# Mutating a minibinder against a DUF3558 protein

The surface covered by this binder was a sheet of strands flanked by a helix and loops, on a DUF3558 domain-containing protein from Actinomadura. It offered a polar middle, an acidic edge, an alanine-lined hydrophobic patch and an exposed loop leucine. The 82-residue minibinder lay across it mainly with its third helix.

Target sequence: MDERDGARRAELGRSSRAALPSALALSLLLVTGCSGEKGPDHYTPPMFDTGARLPDPCRVVGGKTLGRLVGPSTMVREKNGKEDAECRWESSDPSPNGEQPSGLLQVAAFTQAKQVKSAELYGDAKIAYKAAQREKTCTPLRTSADEACWQYDDLGLHLAIRKGYTTITVHYGAAHSPALGEHKREQTATELAAEVLTNLSA

Starting binder: MKLKKEYYKDNPDKLKKVADKIIKAYNKGDDTGDDVDDLDEILDILELLVETMKKKGKDPTEYGDAVNLITRLEIKKAVKDN

Predicted complex (target, then binder):
Amino acid sequence: MDERDGARRAELGRSSRAALPSALALSLLLVTGCSGEKGPDHYTPPMFDTGARLPDPCRVVGGKTLGRLVGPSTMVREKNGKEDAECRWESSDPSPNGEQPSGLLQVAAFTQAKQVKSAELYGDAKIAYKAAQREKTCTPLRTSADEACWQYDDLGLHLAIRKGYTTITVHYGAAHSPALGEHKREQTATELAAEVLTNLSA
Amino acid sequence: MKLKKEYYKDNPDKLKKVADKIIKAYNKGDDTGDDVDDLDEILDILELLVETMKKKGKDPTEYGDAVNLITRLEIKKAVKDN
């Protein structure tokens, strides 16, 4: 279904990052600086702060789980934005015989800071959840989240979780792990989701 | 619109170079004045890198950051377009 992705996005063609495109940055500046003074002719939809806080993605998967999945690892904190953050662990052990998992674990968080009053509740978090699936089949997980699903492909295990205004993605990339046979894929996804959801509540 | 993608199909060394610059800029969290300011074009480049490395049989750890940036940028694009 290309209608929802296509016409308006293709014509807007511009990066969503005001940071790169001069035209997008200028548009944002005009809205914040000039449009506020131009008054009611610029209909910006009413919105409220959600009060949701962006979780620290480095803290939603515990050390025991990290050790099981990637073994000894190096943590790289990628980026901390207002509404998104990311944390990555790469296996640091060059296992010559592959007896422990080698690969990476990466966790990203998106938290919707504002809600348009007239839009669907949790709308941006729901959009993030759907976008995280990358237009691929995503198998639902039974969890305490509002929505959760997993995918497995040759890049590894991909997990998407939405709870309220927050969407978490987890990517576990193990190139050659017999531990990720079909039974282990769903088991691993379930364990990761439960742990993430527990740590979001803490 | 897709002309840069076709160029990088034929120039894999330049593909990796531009992809690494994009990844580094986003990991810094800044608008760095990247030569590519179109999210669709950035996504095309990153996806082509992932495809190229998978065809070469590379370990996922060598392109995992590109996959994760793709996912993060798809989320940003989808949220902004709403």

All structures, and all verdicts on whether binding rose, fell or held, were computed rather than measured. Each mutant was made from and compared with the working design, the best binder so far, and its mutations were kept only where stated.

## D37N and R72A

In the binder, D37 in helix 2 had no steady target contact, while R72 in helix 3 formed a salt bridge with target E86. The pair was predicted to be harmless, though no improvement. A72 lost the bridge, but the binder shifted and its Y26 and N27 hydrogen-bonded to target E86 and R77, perhaps compensating.

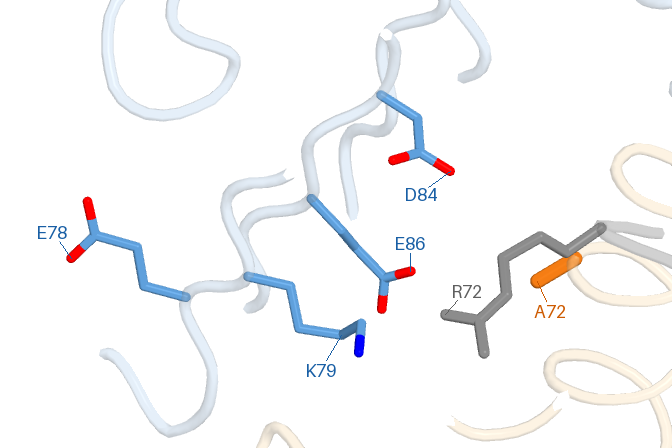
R72A, with the old side chain in gray, the new in orange, and target E78, K79, D84 and E86 in blue. Dashes in these pictures mark polar contacts in a single prediction; the discussion ignores those that don't recur across predictions.

## R72Y and K76L

This mutant replaced the same arginine along with K76, which sat near the like-charged target K79. Predicted affinity decreased. Y72 hydrogen-bonded to target D84, which L76 only grazed. The salt bridges to target E86 and D154 vanished, but the previous mutant had lost both too, so they did not explain the decline.

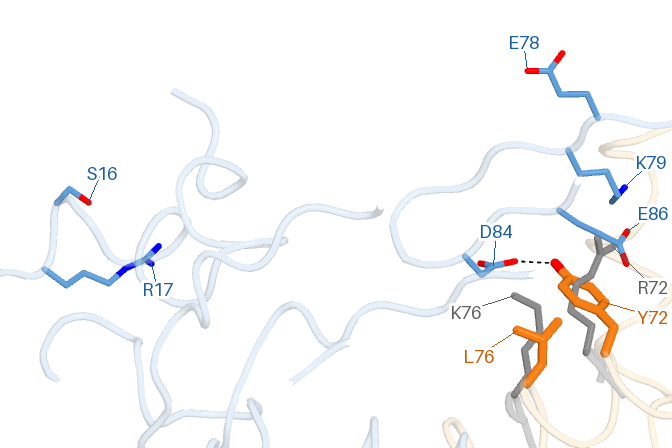
R72Y and K76L with target K79, D84 and E86.

## L39M and I75L

L39 in helix 2 had no lasting target contact; I75 in helix 3 rested against target A128 and A132. Computed binding went down sharply, and no reliable binding arrangement emerged. The alanine patch may have been sensitive to side-chain shape, though L39M could also have contributed.

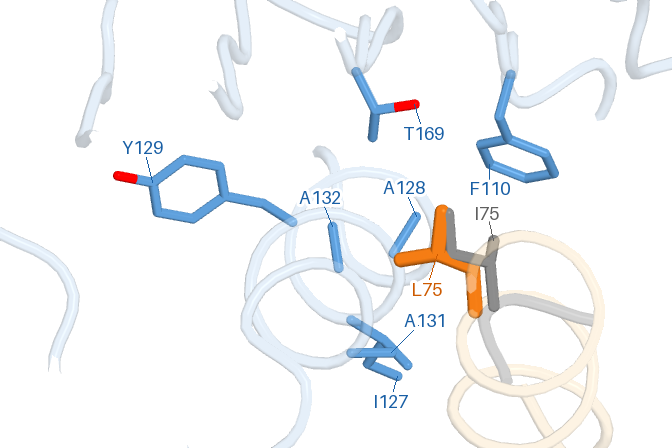
I75L, overlaid on the earlier pose, with target F110, A128 and A132.

## P60V and I75F

P60, at the start of helix 3, touched target A175, and I75 lay on the alanine patch. Predicted affinity fell steeply. The binder could not be placed with confidence. Losing a proline suited to starting a helix, or crowding the patch with a ring, might have been responsible.

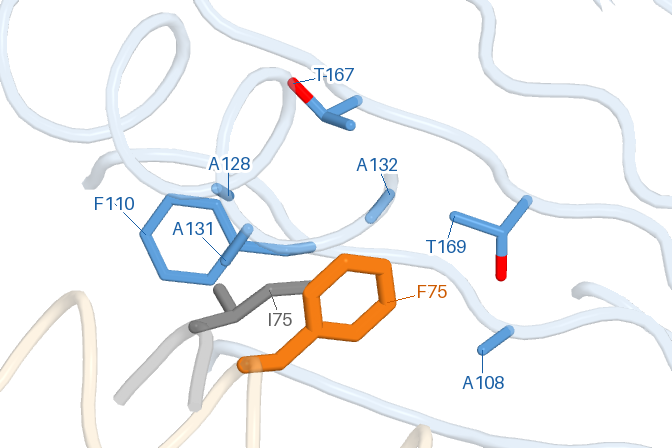
I75F with target F110, A128 and A132.

## V67I and I75F

Here I75F was paired with a mutation of V67, which contacted target L155 and H171 from helix 3. The combination was expected to hurt badly. Its placement was again uncertain, casting suspicion on the shared phenylalanine without isolating it.

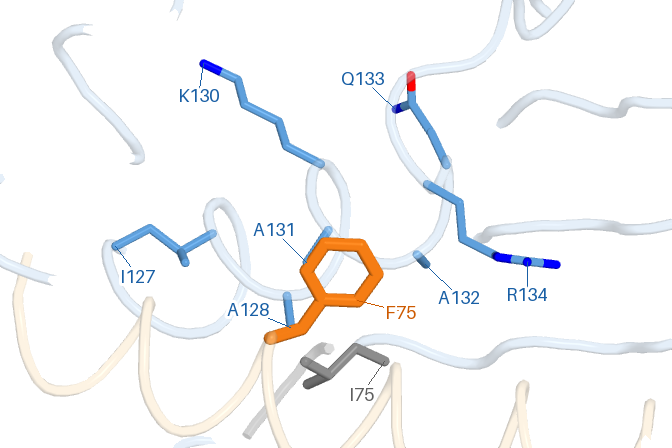
I75F, superimposed on the earlier pose, with target A128, A131 and A132.

## D38S and V79M

D38 in helix 2 lacked a steady partner, whereas V79, late in helix 3, nestled against target F110 and D124. Computed binding went down. No dependable pose remained; methionine may have been too long for the valine's site.

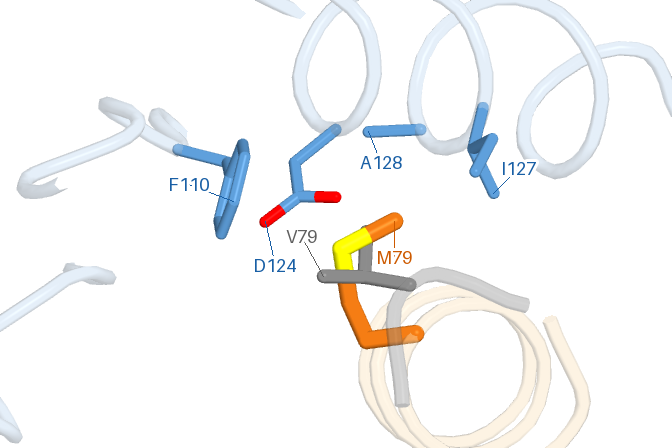
V79M with target F110, D124 and I127.

## D59L and E74F

D59, in the loop before helix 3, brushed target A175, and E74, within that helix, brushed target A131. This mutant was predicted to be very harmful. Its binding geometry was unresolved, and such faint original contacts offered no explanation.

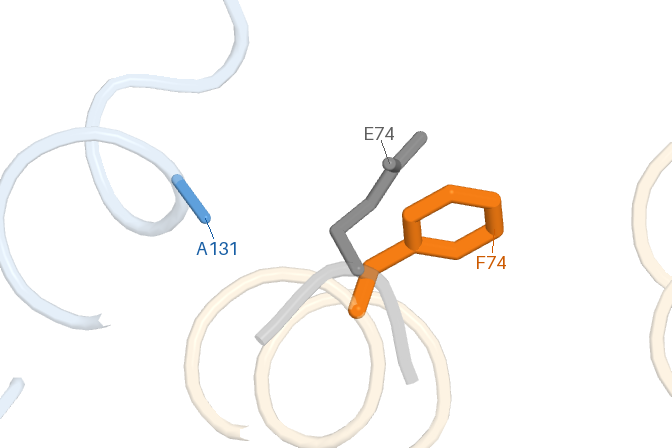
E74F, overlaid on the earlier pose, with target A131.

## Y26V and V79F

Y26 in helix 1 just reached target K79, while V79 met target F110 and D124. A large decrease in predicted affinity followed, with no trustworthy pose. As with methionine, extra bulk at position 79 was a plausible but unisolated cause.

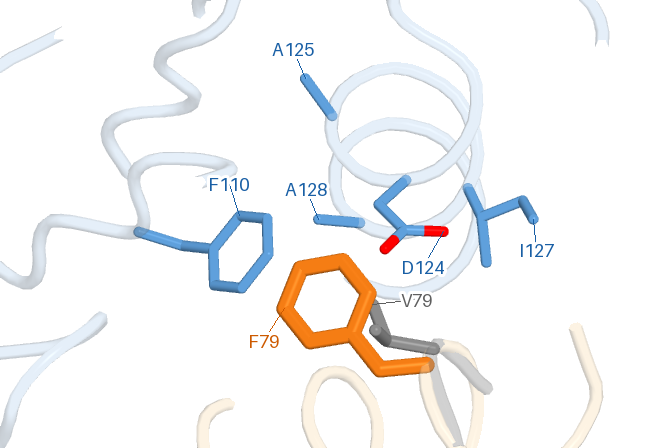
V79F, placed on the earlier pose, with target F110, D124 and A128.

## L39D and G64P

L39 had no regular target partner, and G64 in helix 3 lightly touched target L104 and H171. The mutations were expected to hurt. P64 grazed target R88, and the shifted binder lost its K54 bridge to target D154 and its Y63 contact with target L155. Proline may have strained helix 3, or aspartate may have disturbed the binder's own packing.

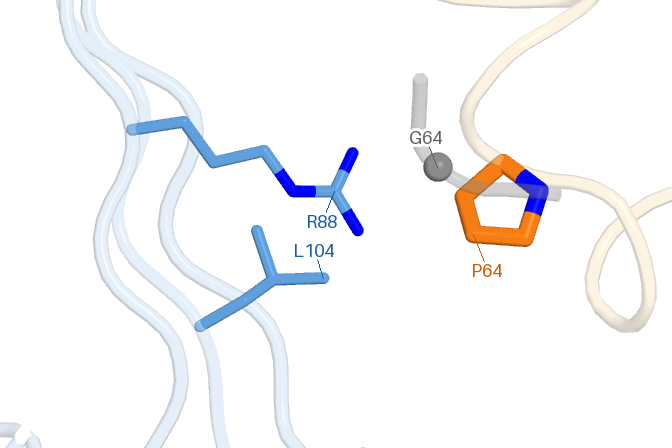
G64P with target R88 and L104.

## Y63F and K77L

In helix 3, Y63 leaned on target L155, while K77 made no stable target contact. Computed binding dropped greatly. With no credible pose to inspect, the cost of removing a hydroxyl and a charge went unexplained.

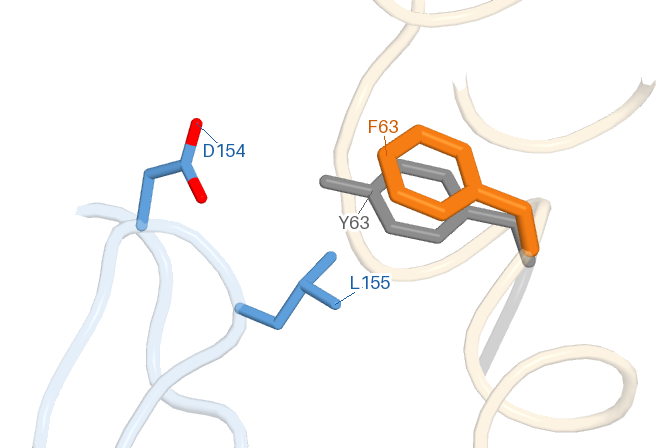
Y63F, overlaid on the earlier pose, with target D154 and L155.

## G29D and A78V

The loop residue G29 skimmed target K79, and A78 in helix 3 skimmed target I127 and A131. Predicted affinity decreased markedly, and the binder's position became uncertain. Both sites may have needed small residues, for loop flexibility or clearance from the target helix.

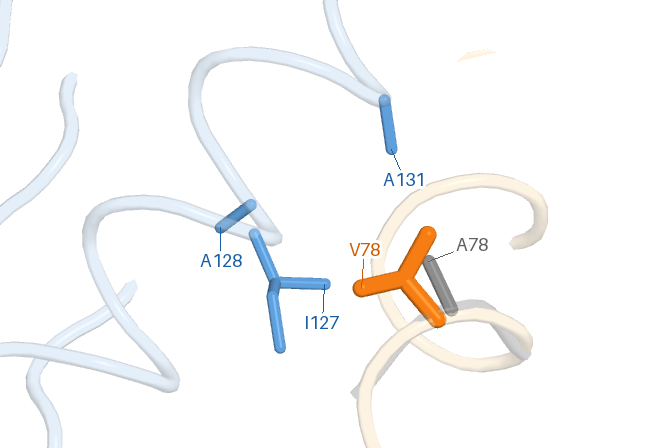
A78V, superimposed on the earlier pose, with target I127, A128 and A131.

## T32V and D38E

Neither T32, in the loop after helix 1, nor D38 touched the target consistently. Computed binding went up, and this mutant became the working design. The new side chains also lacked steady contacts, but the binder shifted: its Y26 and N27 hydrogen-bonded to target E86 and R77, and its T71 met target R134. The neutral first mutant had gained these too, so the benefit may instead have arisen within the binder, where glutamate suits a helix better than aspartate.

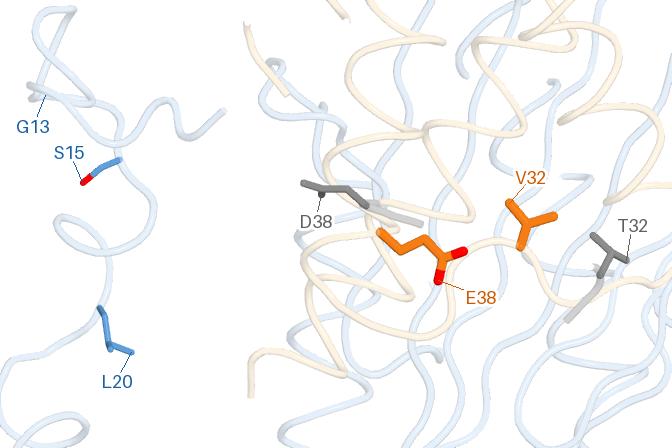
T32V and D38E with target G13, S15 and L20.

## D34L and D59S

In the new working design, loop residue D34 had no steady target contact, and D59 hydrogen-bonded to target H176. Predicted affinity increased greatly, and both mutations were carried forward. L34 found no regular partner, while S59 settled against target A175. Binder Y26 left target K79 and E86 to hydrogen-bond with N80 and D84. Serine can cap a helix without carrying a charge, which may have helped reseat the binder, but neither mutation was tested alone.

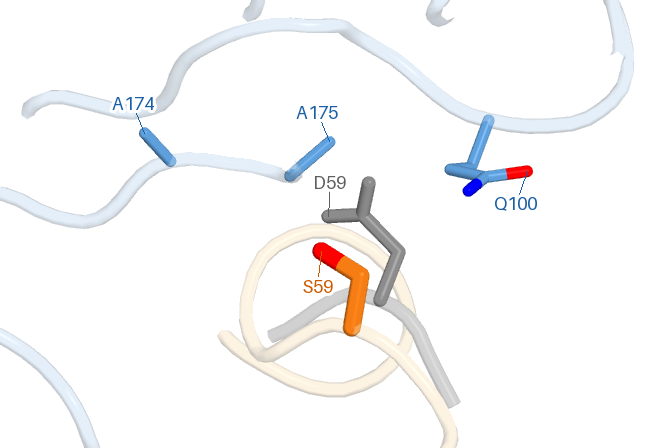
D59S, with the old binder overlaid on the new pose, beside target Q100, A174 and A175.

## T61I and R72K

T61 in helix 3 now hydrogen-bonded to the backbone of target P101 and also touched G103, L104 and A174; binder R72 bridged target D84 and E86. The pair was predicted to be strongly harmful. I61 still packed but lost the hydrogen bond, K72 bridged only E86, and binder Y26 lost its new bonds. Isoleucine lacks a hydroxyl and lysine spans two carboxylates less readily than arginine, so either could have mattered.

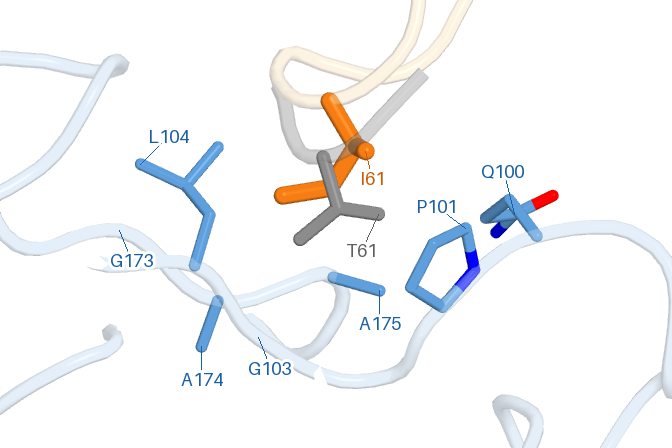
T61I with target Q100, P101, L104 and A174.

## N27S and K76E

N27 in helix 1 lay against target E78, and K76 grazed target N80 and D84. Computed binding declined. S27 kept only faint contacts, E76 had no steady ones, and binder Y26 let go of target N80 and D84. A shorter side chain at 27, or added negative charge near the acidic edge, may have loosened this region.

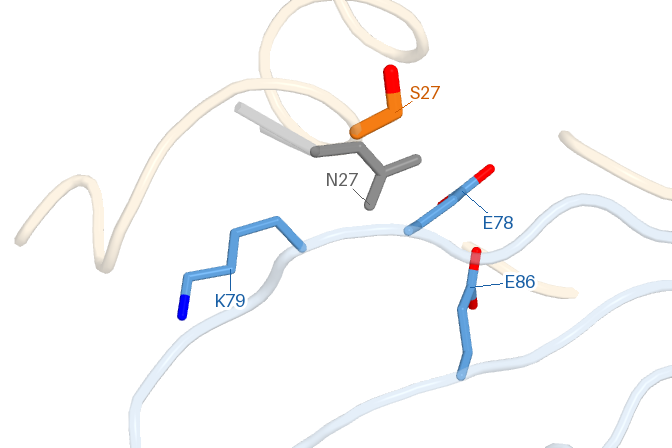
N27S with target E78, K79 and E86.

## Y63Q and I75Y

Y63 rested on target L155, and I75 on target F110 and A128. These mutations were expected to hurt considerably. Both new residues kept those partners, but the binder moved, losing hydrogen bonds from its Y26 to target D84 and from its G64 backbone to target Q106. Accommodating tyrosine may have displaced helix 3.

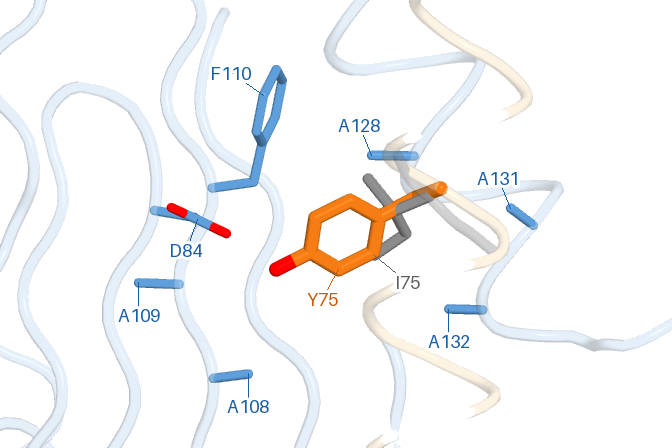
I75Y with target F110, A128 and A132.

## V67I and T71M

V67 contacted target L155, while T71, midway along helix 3, fitted against target A132 and T169. Predicted affinity decreased sharply. I67 kept its partner, but M71 lay against target R134 instead, and the binder lost its Y26 contacts with target N80 and its S59 contact with target A175. Methionine possibly outgrew the threonine's niche.

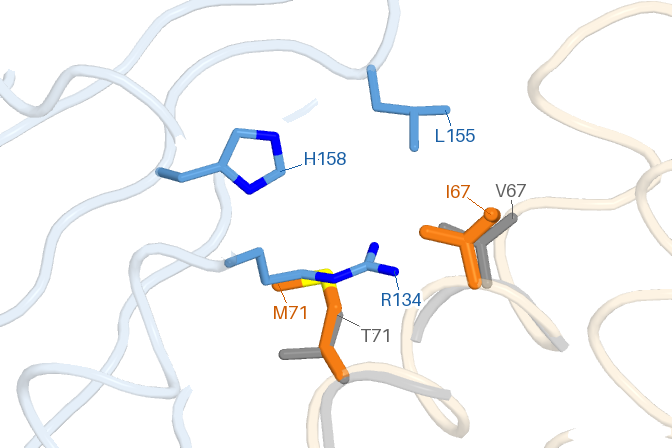
V67I and T71M, with the old binder overlaid on the new pose, beside target R134, L155 and H158.

## N27D and D65S

N27 touched target E78, and D65 in helix 3 touched target R88. Computed binding went far down. D27 put a negative charge beside E78, and S65 scarcely reached R88, suggesting that repulsion was added as attraction was removed.

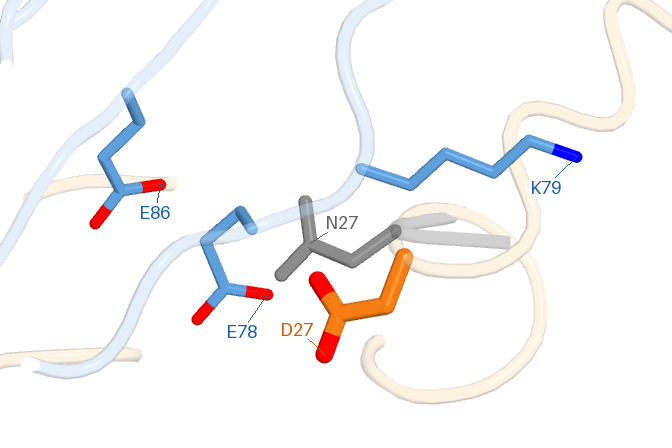
N27D with target E78, K79 and E86.

## The design with T32V, D34L, D38E and D59S

The best design carried these four mutations, and its predicted affinity was far above that of the starting binder. Its interface was modelled with confidence, although S59 was the only mutated residue in steady contact with the target.

Final binder: MKLKKEYYKDNPDKLKKVADKIIKAYNKGDDVGLDVDELDEILDILELLVETMKKKGKSPTEYGDAVNLITRLEIKKAVKDN

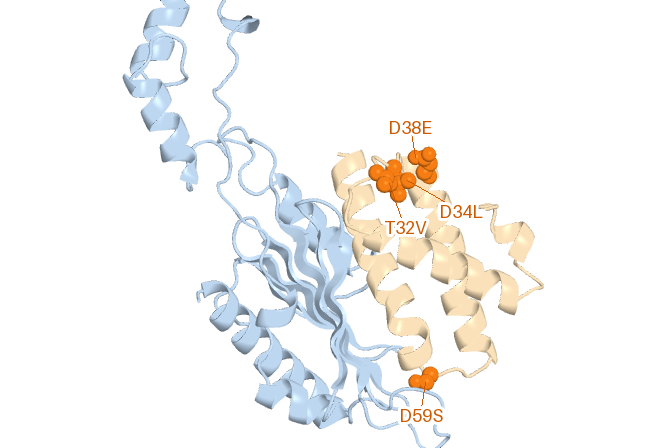
The final complex, with the target in pale blue, the binder in pale orange and the mutated side chains as orange spheres.

## What this target wanted from a binder

The predictions favored preserving the face of helix 3 that carried the interface. Binder P60, Y63 and V67 covered target L155, while compact, branched T71, I75 and V79 fitted around target A132, A128 and F110. On the polar side, they favored threonine at 61 for the target P101 backbone, glycine at 64 beside target Q106, aspartate at 65 near target R88, and arginine at 72 for target D84 and E86, although that arginine had seemed dispensable at the start. Binder Y26 and a neutral N27 held the sheet's edge. Binder E47, K54 and N68 bonded to target R134, D154 and E86, respectively, but were never varied.

Because mutations came in pairs, these preferences remained inferences. The predictions disfavored mutants with larger or reshaped side chains at binder positions 67, 71, 75, 78 and 79, proline inside helix 3, or new negative charge facing the acidic edge. They favored changes in the binder's loops and helix 2 that left the central contact residues in place.